# Mutations in a nanobody modelled against a phage gp6-like head-tail connector protein

The target was a phage gp6-like head-tail connector protein from Eubacteriales.

Target sequence: MDKESIIENLIIYLGESDKRIISLLVDLACQNVVNRRYPFGYAEEQEQAAIAQYSNVVFRAVVYAYNMQGAEGQSSHSENGVSRSYIEEDKLYTEIVPVCKVL

Starting nanobody, numbered sequentially along the chain: DVQLVESGGGLVQPGGSLRLSCAASGDISPDAALGWYRQAPGKQRELVATINKNGRTLYADSVKGRFTISRDNAKNTVYLQMNSLRPEDTAVYYCNAIDLDREGNLVFYWGQGTLVTVSS

This is the structural model for those sequences.
């Protein structure tokens, strides 16, 4: 699934009318996926392939990030807000198998 | 195995109202987002309204203030209340469900559609 399709589907799933919010979160999640897949650099085709291969990671990462912002009712982080461990965010990306060299 | 069954379509005069229903059955999760799309003759299918598990809604600009989406989570049923209907609302209305599988991939389900005709 390409990035634009990921954004459109997440807008519907999360119920967010501001596409810019979803696009930003998708861009960040995609960047994390690609950097973990290709820690030594990549070409444009490899970037798109990594996003397509790990689109499940992108979906989960955006859903997690969106819910952690507390966007539903708060403009700032609450000390008493529902917080899953921030360590859980790193766990979203651990299934990515890094490529040792770009060939 | 998921089924979506629409009902409530029909013929109505301009300014009238209709209520569409869609019952979702099978292995659909309670976390799925439910919604309505429509396709008029000769046009591409377009989003009408969606509602997620938390009750957050999205509406197409063309229907805001006239249409209201709601859901009954216990029955996995979504409703579309359509008020102040116009001839341009004439279309086949499709129920849709968007879910995440255990691997985090989006999964899409579609109903067969119900015809709404707005004409004098």

All structures and effects on binding reported here were computed, and none was measured in the laboratory.

## Trial 1: I98F

Binder Ile98, in CDR3, packed against Ile12 and Tyr13 of a target helix. In short, I98F was predicted to weaken binding, and it was dropped. The variant could not be placed reliably on the target, perhaps because a rigid ring fitted poorly here.

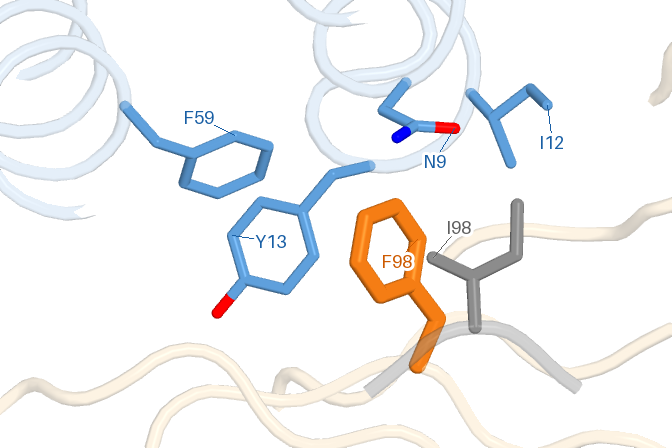
I98F near target Asn9, Ile12, Tyr13 and Phe59, with the old side chain gray, the new one orange and target residues blue. Here and below, any dashes link polar atoms that lie close in one sampled model; a bond that most other predictions lack is treated as absent in the text.

## Trial 2: G104D

Binder Gly104, in CDR3, only grazed target Asn56 and Arg60. G104D gave a large gain in predicted affinity and became the parent, the design on which further mutations were made. The Asp104 backbone hydrogen-bonded to Arg60, while binder Ile98 reached target Asn9 and binder Leu100 reached target Phe59. Replacing glycine may have steadied the loop, and the negative charge probably suited the nearby arginine.

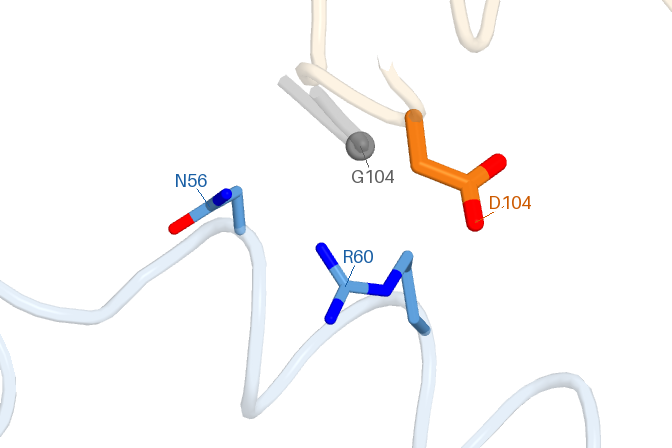
G104D beside target Asn56 and Arg60.

## Trial 3: I98L/L106M/F108H

In CDR3, Ile98 touched target Asn9, Ile12 and Tyr13, Leu106 touched target Met1 and Phe59, and Phe108 touched target Met1 and Asn9. The variant performed better than the parent in the prediction and replaced it. Leu98 kept the same partners, Met106 added target Ile6 and Asn9, and His108 hydrogen-bonded to Asn9. The flexible methionine and polar histidine may both have helped, although neither was tested alone.

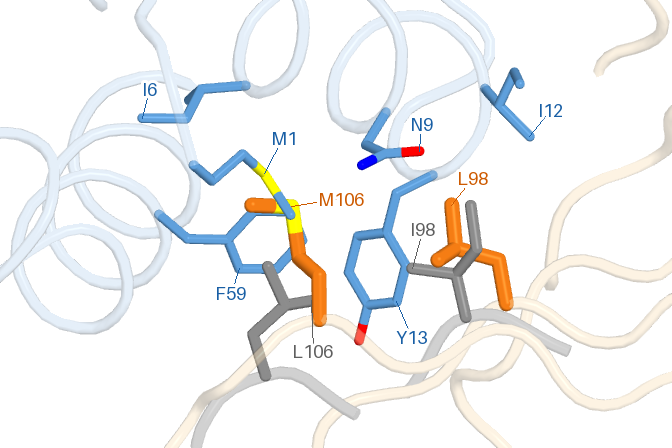
I98L and L106M with target Met1, Ile6, Asn9, Ile12, Tyr13 and Phe59.

## Trial 4: L98I

Binder Leu98 lay against target Asn9, Ile12 and Tyr13. Its reversion was predicted to preserve affinity, and the parent was retained. Ile98 lost Asn9 but held the other partners. Either aliphatic isomer apparently sufficed, suggesting that the preceding gain came from L106M, F108H or both.

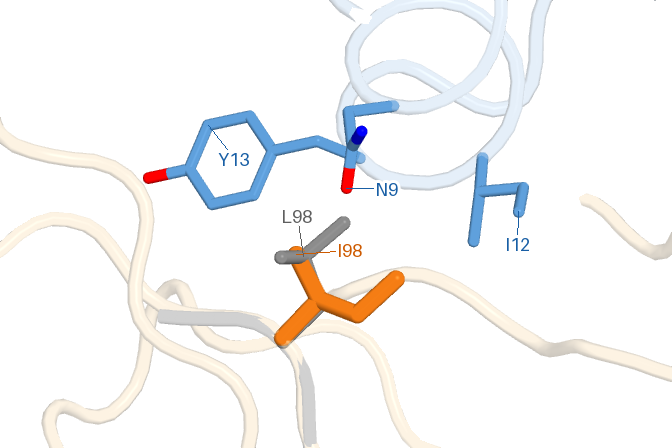
L98I with target Asn9, Ile12 and Tyr13.

## Trial 5: N52D/R56K/L98N

In CDR2, Asn52 and Arg56 hydrogen-bonded to the backbone of target Leu14, and Arg56 also touched target Gly15 and bonded to target Tyr66. Binder Leu98 covered target Asn9, Ile12 and Tyr13. These mutations likely made a far poorer binder and were discarded. The nanobody adopted a different pose, with Asp52 and Lys56 lacking stable partners and Asn98 against target Arg20. Aspartate cannot donate asparagine's side-chain hydrogen bond, and position 98 had become polar; either could have dislodged the binder.

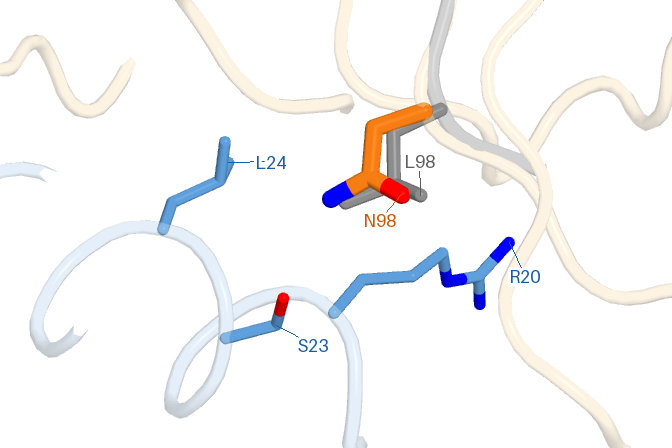
L98N with target Arg20, Ser23 and Leu24, the parent superposed on the variant's pose.

## Trial 6: A33Q

Binder Ala33, in CDR1, rested on target Ile12. With A33Q in place, predicted binding was much weaker, so alanine stayed. Gln33 touched both Ile12 and Tyr13 of the target, but binder Arg56 lost its bond to the target Leu14 backbone. The longer, polar side chain probably crowded a snug hydrophobic contact.

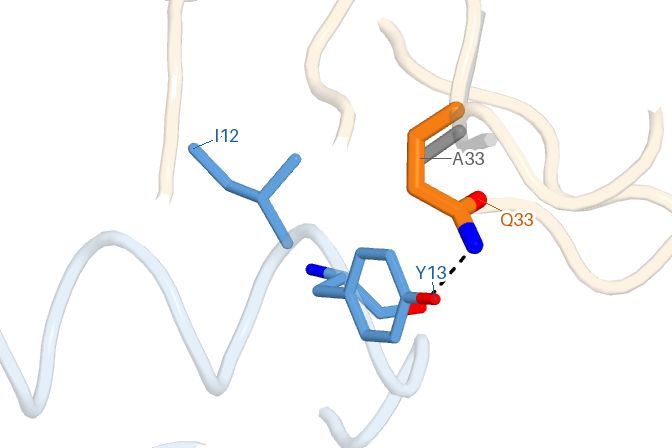
A33Q beside target Ile12 and Tyr13.

## Trial 7: L58F/D99L/N105W

Leu58, in CDR2, touched target Ile11, Gly15 and Ser17; in CDR3, Asp99 brushed target Tyr13 and Asn105 brushed target Asn56. The computed result was stronger binding, and the variant became the parent. Phe58 added target Ile12, Trp105 lay on target Ser55 and Asn56, and Leu99 remained peripheral. Binder Met106 gained target Leu10, although binder Arg56 lost its hydrogen bonds. Broader coverage by the aromatic rings plausibly explained the gain, but no mutation was isolated.

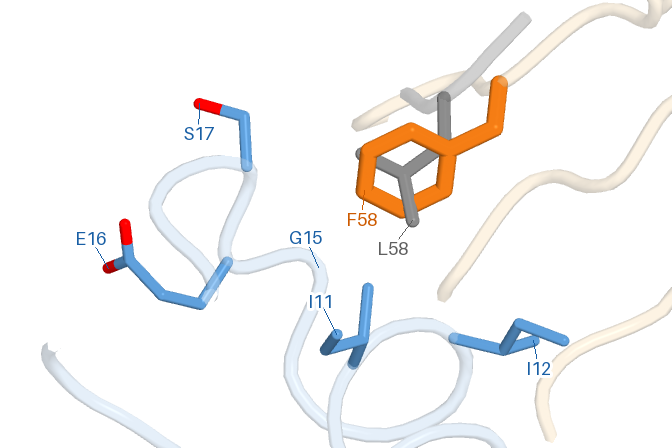
L58F with target Ile11, Ile12, Gly15, Glu16 and Ser17.

## Trial 8: A33V/R56Y/W105K

Binder Ala33 touched target Ile12, binder Arg56 touched target Gly15, and binder Trp105 covered target Ser55 and Asn56. The variant suffered a large loss of predicted affinity and was set aside. Val33 added target Tyr13 and Tyr56 kept Gly15, but Lys105 reached only Asn56. Binder Asn52 lost its hydrogen bond, and binder Phe58 left the target loop. Crowding at position 33, as suspected for glutamine, may have compounded removal of the tryptophan ring.

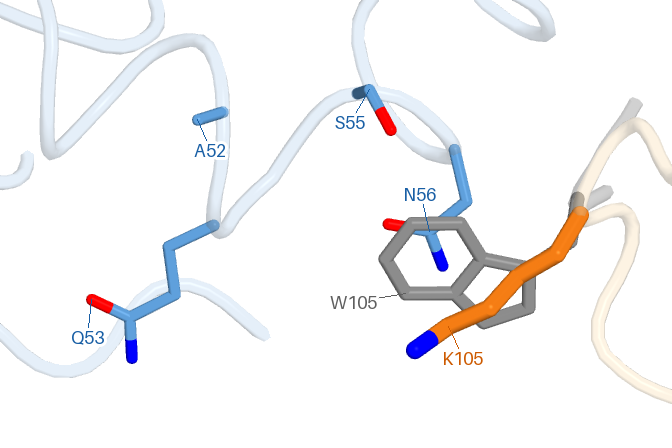
W105K with target Ala52, Gln53, Ser55 and Asn56.

## Trial 9: F58Y/L98Y/L100G

Binder Phe58 spanned target Ile11, Ile12, Gly15 and Ser17. In CDR3, Leu98 met target Asn9 and Ile12, and Leu100 met target Tyr13 and Phe59. The variant performed far worse than the parent in the model and was rejected. The pose shifted: Tyr98 kept its partners, Tyr58 held only Ile11 and Ser17, and Gly100 made little contact. Binder Asp104 lost the salt bridge to target Arg60 seen in the parent. Removing the leucine from the target's aromatic pair was one plausible cause, and a ring at position 98 another.

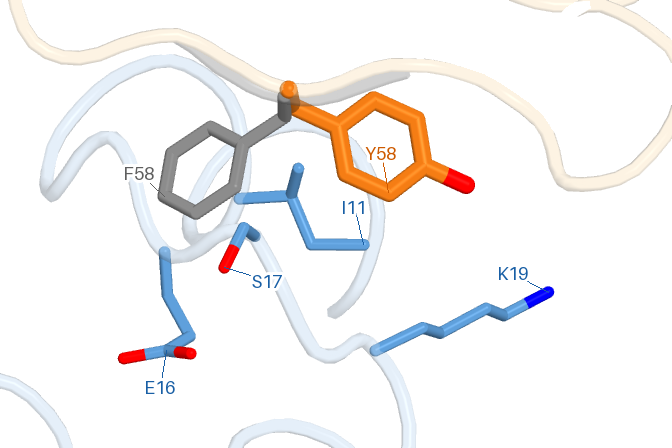
F58Y with target Ile11, Glu16, Ser17 and Lys19, the parent superposed on the variant's pose.

## Trial 10: R56K

Binder Arg56 lay against Gly15 in the target loop. R56K was predicted to leave affinity about unchanged and was not adopted. Lys56 made the same contact, so the guanidinium group appeared dispensable. This pointed to N52D or L98N as the likelier cause of the loss in trial 5.

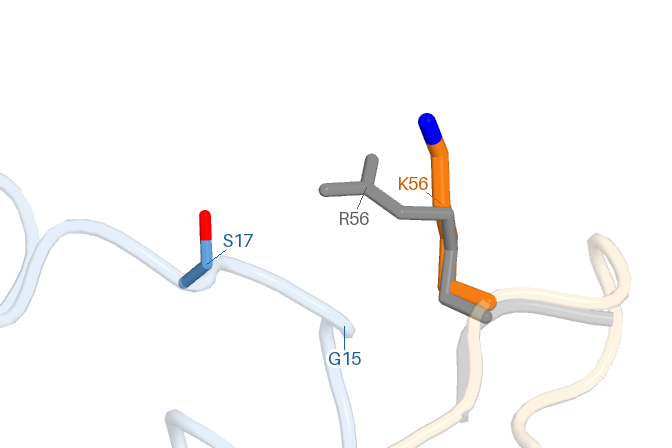
R56K near target Gly15 and Ser17.

## Trial 11: D104G/W105N/M106L

Binder Asp104 formed a salt bridge with target Arg60, binder Trp105 covered target Ser55 and Asn56, and binder Met106 touched target Asn9, Leu10, Tyr13 and Phe59. Reverting them likely produced a much poorer binder, and the parent stood. Leu106 kept those partners, but Gly104 made only glancing contact, Asn105 held only Asn56, and binder Leu100 lost Phe59. The result agreed with the benefit of aspartate in trial 2, although the other reversions may have contributed.

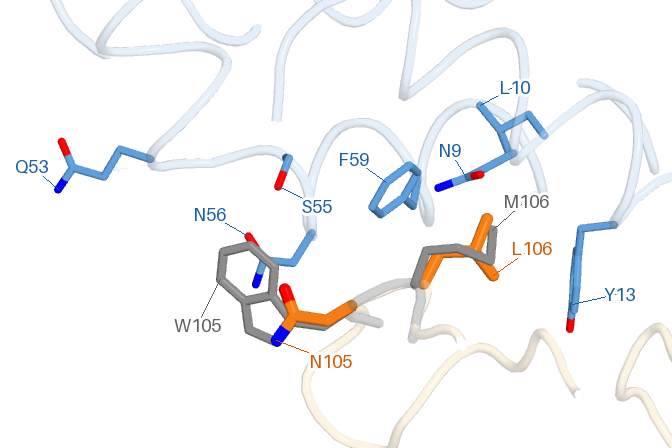
M106L and W105N with target Asn9, Leu10, Tyr13, Gln53, Ser55, Asn56 and Phe59.

## Trial 12: N52L

Binder Asn52 hydrogen-bonded to the backbone of target Leu14 and touched target Gly15. With N52L in place, the target was predicted to be held far more weakly, so asparagine was kept. Leu52 barely reached the target, binder Ala33 and Thr50 lost target Ile12, and binder Arg56 lost Gly15. Leucine is similar in size but has no polar group, suggesting that the hydrogen bond had positioned the neighbouring residues.

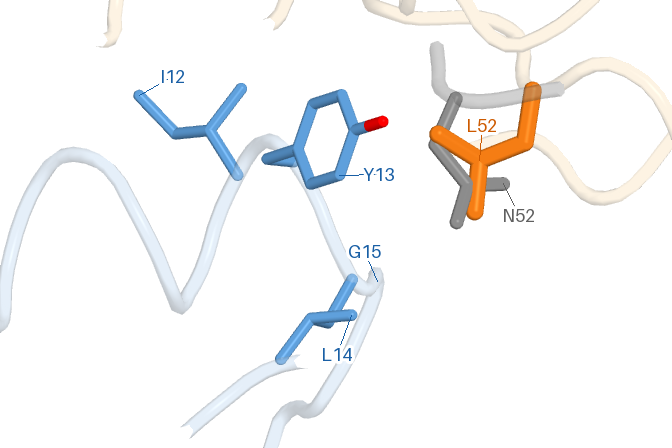
N52L with target Ile12, Tyr13, Leu14 and Gly15.

## Trial 13: D31I/F58N/W105N

Asp31, in CDR1, grazed target Tyr13. Binder Phe58 covered target Ile11, Ile12, Gly15 and Ser17, and binder Trp105 covered target Ser55 and Asn56. Predicted binding fell, and the mutations were not kept. Ile31 found no lasting partner, Asn105 scarcely touched the target, and binder Asn52 lost its hydrogen bond. Asn58 bonded to the backbone of target Ile11, which apparently did not compensate for the lost aromatic packing.

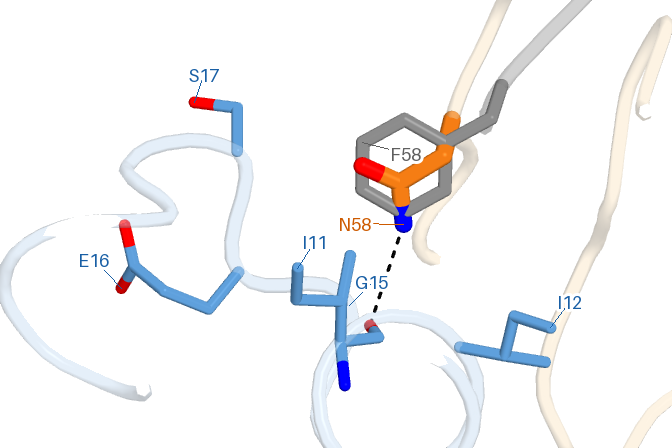
F58N with target Ile11, Ile12, Gly15, Glu16 and Ser17.

## Trial 14: N52V/F58S/L100Y

Binder Asn52 bonded to the target Leu14 backbone, binder Phe58 spanned the target's Ile11 to Ser17 stretch, and binder Leu100 touched target Tyr13 and Phe59. Predicted affinity dropped sharply, and the parent was retained. Val52 kept only target Gly15, Ser58 had no consistent contact, and Tyr100 kept the leucine's partners. The CDR2 mutations therefore seemed the likelier cause, in keeping with N52L.

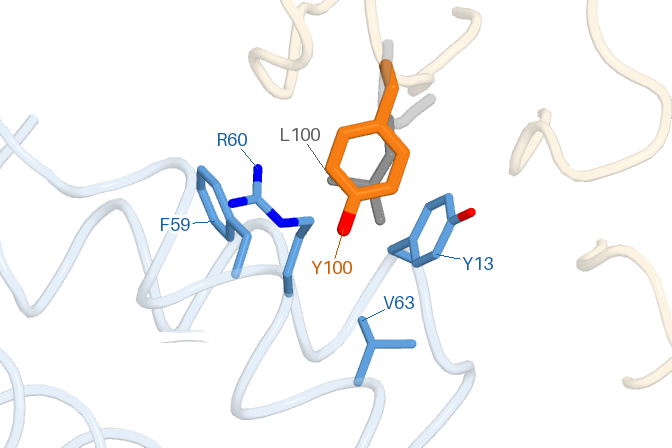
L100Y with target Tyr13, Phe59, Arg60 and Val63.

## Trial 15: D31I/W105N/M106L

Binder Asp31 brushed target Tyr13, binder Trp105 lay on target Ser55 and Asn56, and binder Met106 met target Asn9, Leu10, Tyr13 and Phe59. The variant was modelled as binding far worse than the parent and was discarded. Ile31 and Asn105 lacked stable contacts, and Leu106 kept only Asn9 and Phe59. Because binder Asp104 remained, the aspartate alone did not appear sufficient to sustain predicted binding.

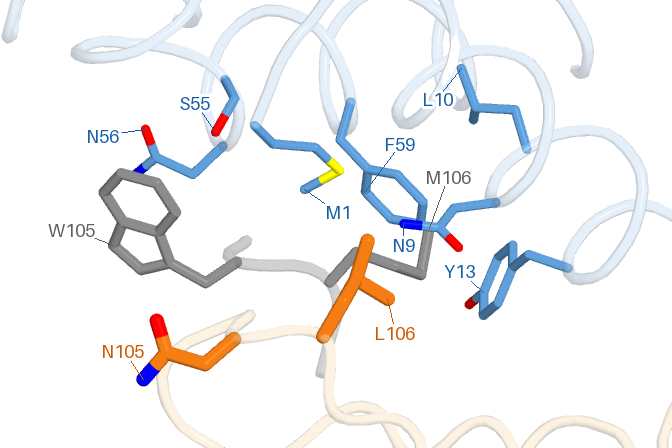
M106L and W105N with target Met1, Asn9, Leu10, Tyr13, Ser55, Asn56 and Phe59.

## Trial 16: R56T/W105T/M106Y

Binder Arg56 touched target Gly15, while binder Trp105 and Met106 together covered target Asn9, Leu10, Tyr13, Ser55, Asn56 and Phe59. The combination was predicted to lower affinity greatly and was dropped. No reliable arrangement of the complex emerged, leaving no contacts to explain the result. Tyrosine may have been too rigid for the space that methionine filled.

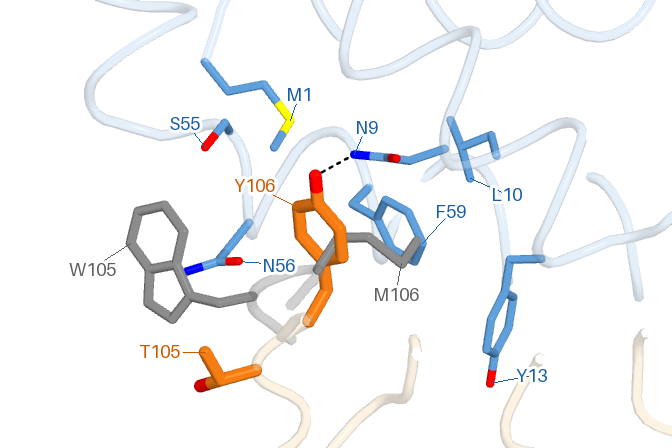
M106Y and W105T with target Met1, Asn9, Leu10, Tyr13, Ser55, Asn56 and Phe59.

## Trial 17: R56H/F58W/L100F

Binder Arg56 met target Gly15, binder Phe58 covered target Ile11, Ile12, Gly15 and Ser17, and binder Leu100 met target Tyr13 and Phe59. These mutations likely made a poorer binder and were not adopted. Phe100 added target Val63, but His56 only skimmed the target loop and Trp58 made no sustained contact. Weakened CDR2 packing may have outweighed any benefit at position 100.

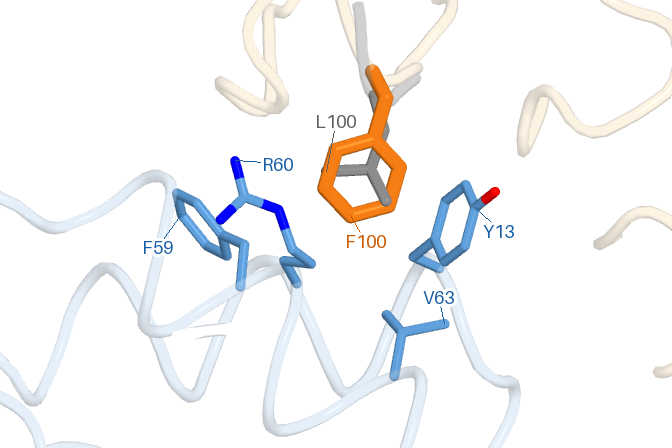
L100F with target Tyr13, Phe59, Arg60 and Val63.

## The final design and what the predictions favored

The best design came from trial 7 and carried L58F/I98L/D99L/G104D/N105W/L106M/F108H. Its interface was modelled with confidence, and it was predicted to bind far better than the starting nanobody.

Final sequence: DVQLVESGGGLVQPGGSLRLSCAASGDISPDAALGWYRQAPGKQRELVATINKNGRTFYADSVKGRFTISRDNAKNTVYLQMNSLRPEDTAVYYCNALLLDREDWMVHYWGQGTLVTVSS

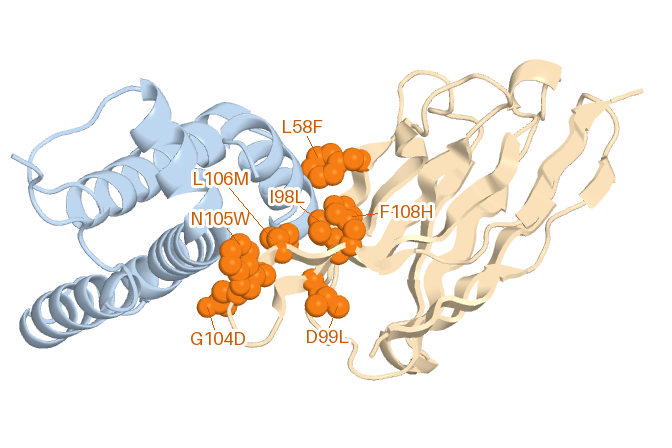
The final complex, with the target pale blue, the binder pale orange and side chains that differ from the start as orange spheres.

The predictions favored close hydrophobic packing around target Ile12, Tyr13 and Phe59, bordered by polar anchors. The clearest evidence came from single mutations in the binder. Position 104 favored aspartate beside target Arg60, and position 52 favored asparagine, able to bond to the target Leu14 backbone. Position 33 favored a small alanine against target Ile12. Position 98 accepted leucine or isoleucine, and position 56 arginine or lysine.

Support for the other positions came only from combined mutations. These favored binder Phe58 across the end of the target helix and its adjoining loop, binder Trp105 over target Ser55 and Asn56, and a flexible binder Met106 against target Leu10, Tyr13 and Phe59. Binder Leu100 on the target's aromatic pair and binder His108, bonded to target Asn9, completed that arrangement.

The predictions argued against enlarging position 33, placing a ring at 98, removing the hydrogen-bond donor at 52 or restoring glycine at 104. Less certainly, they also disfavored giving up Phe58, Leu100, Trp105 or Met106. A new contact was not enough when it came at the expense of these anchors.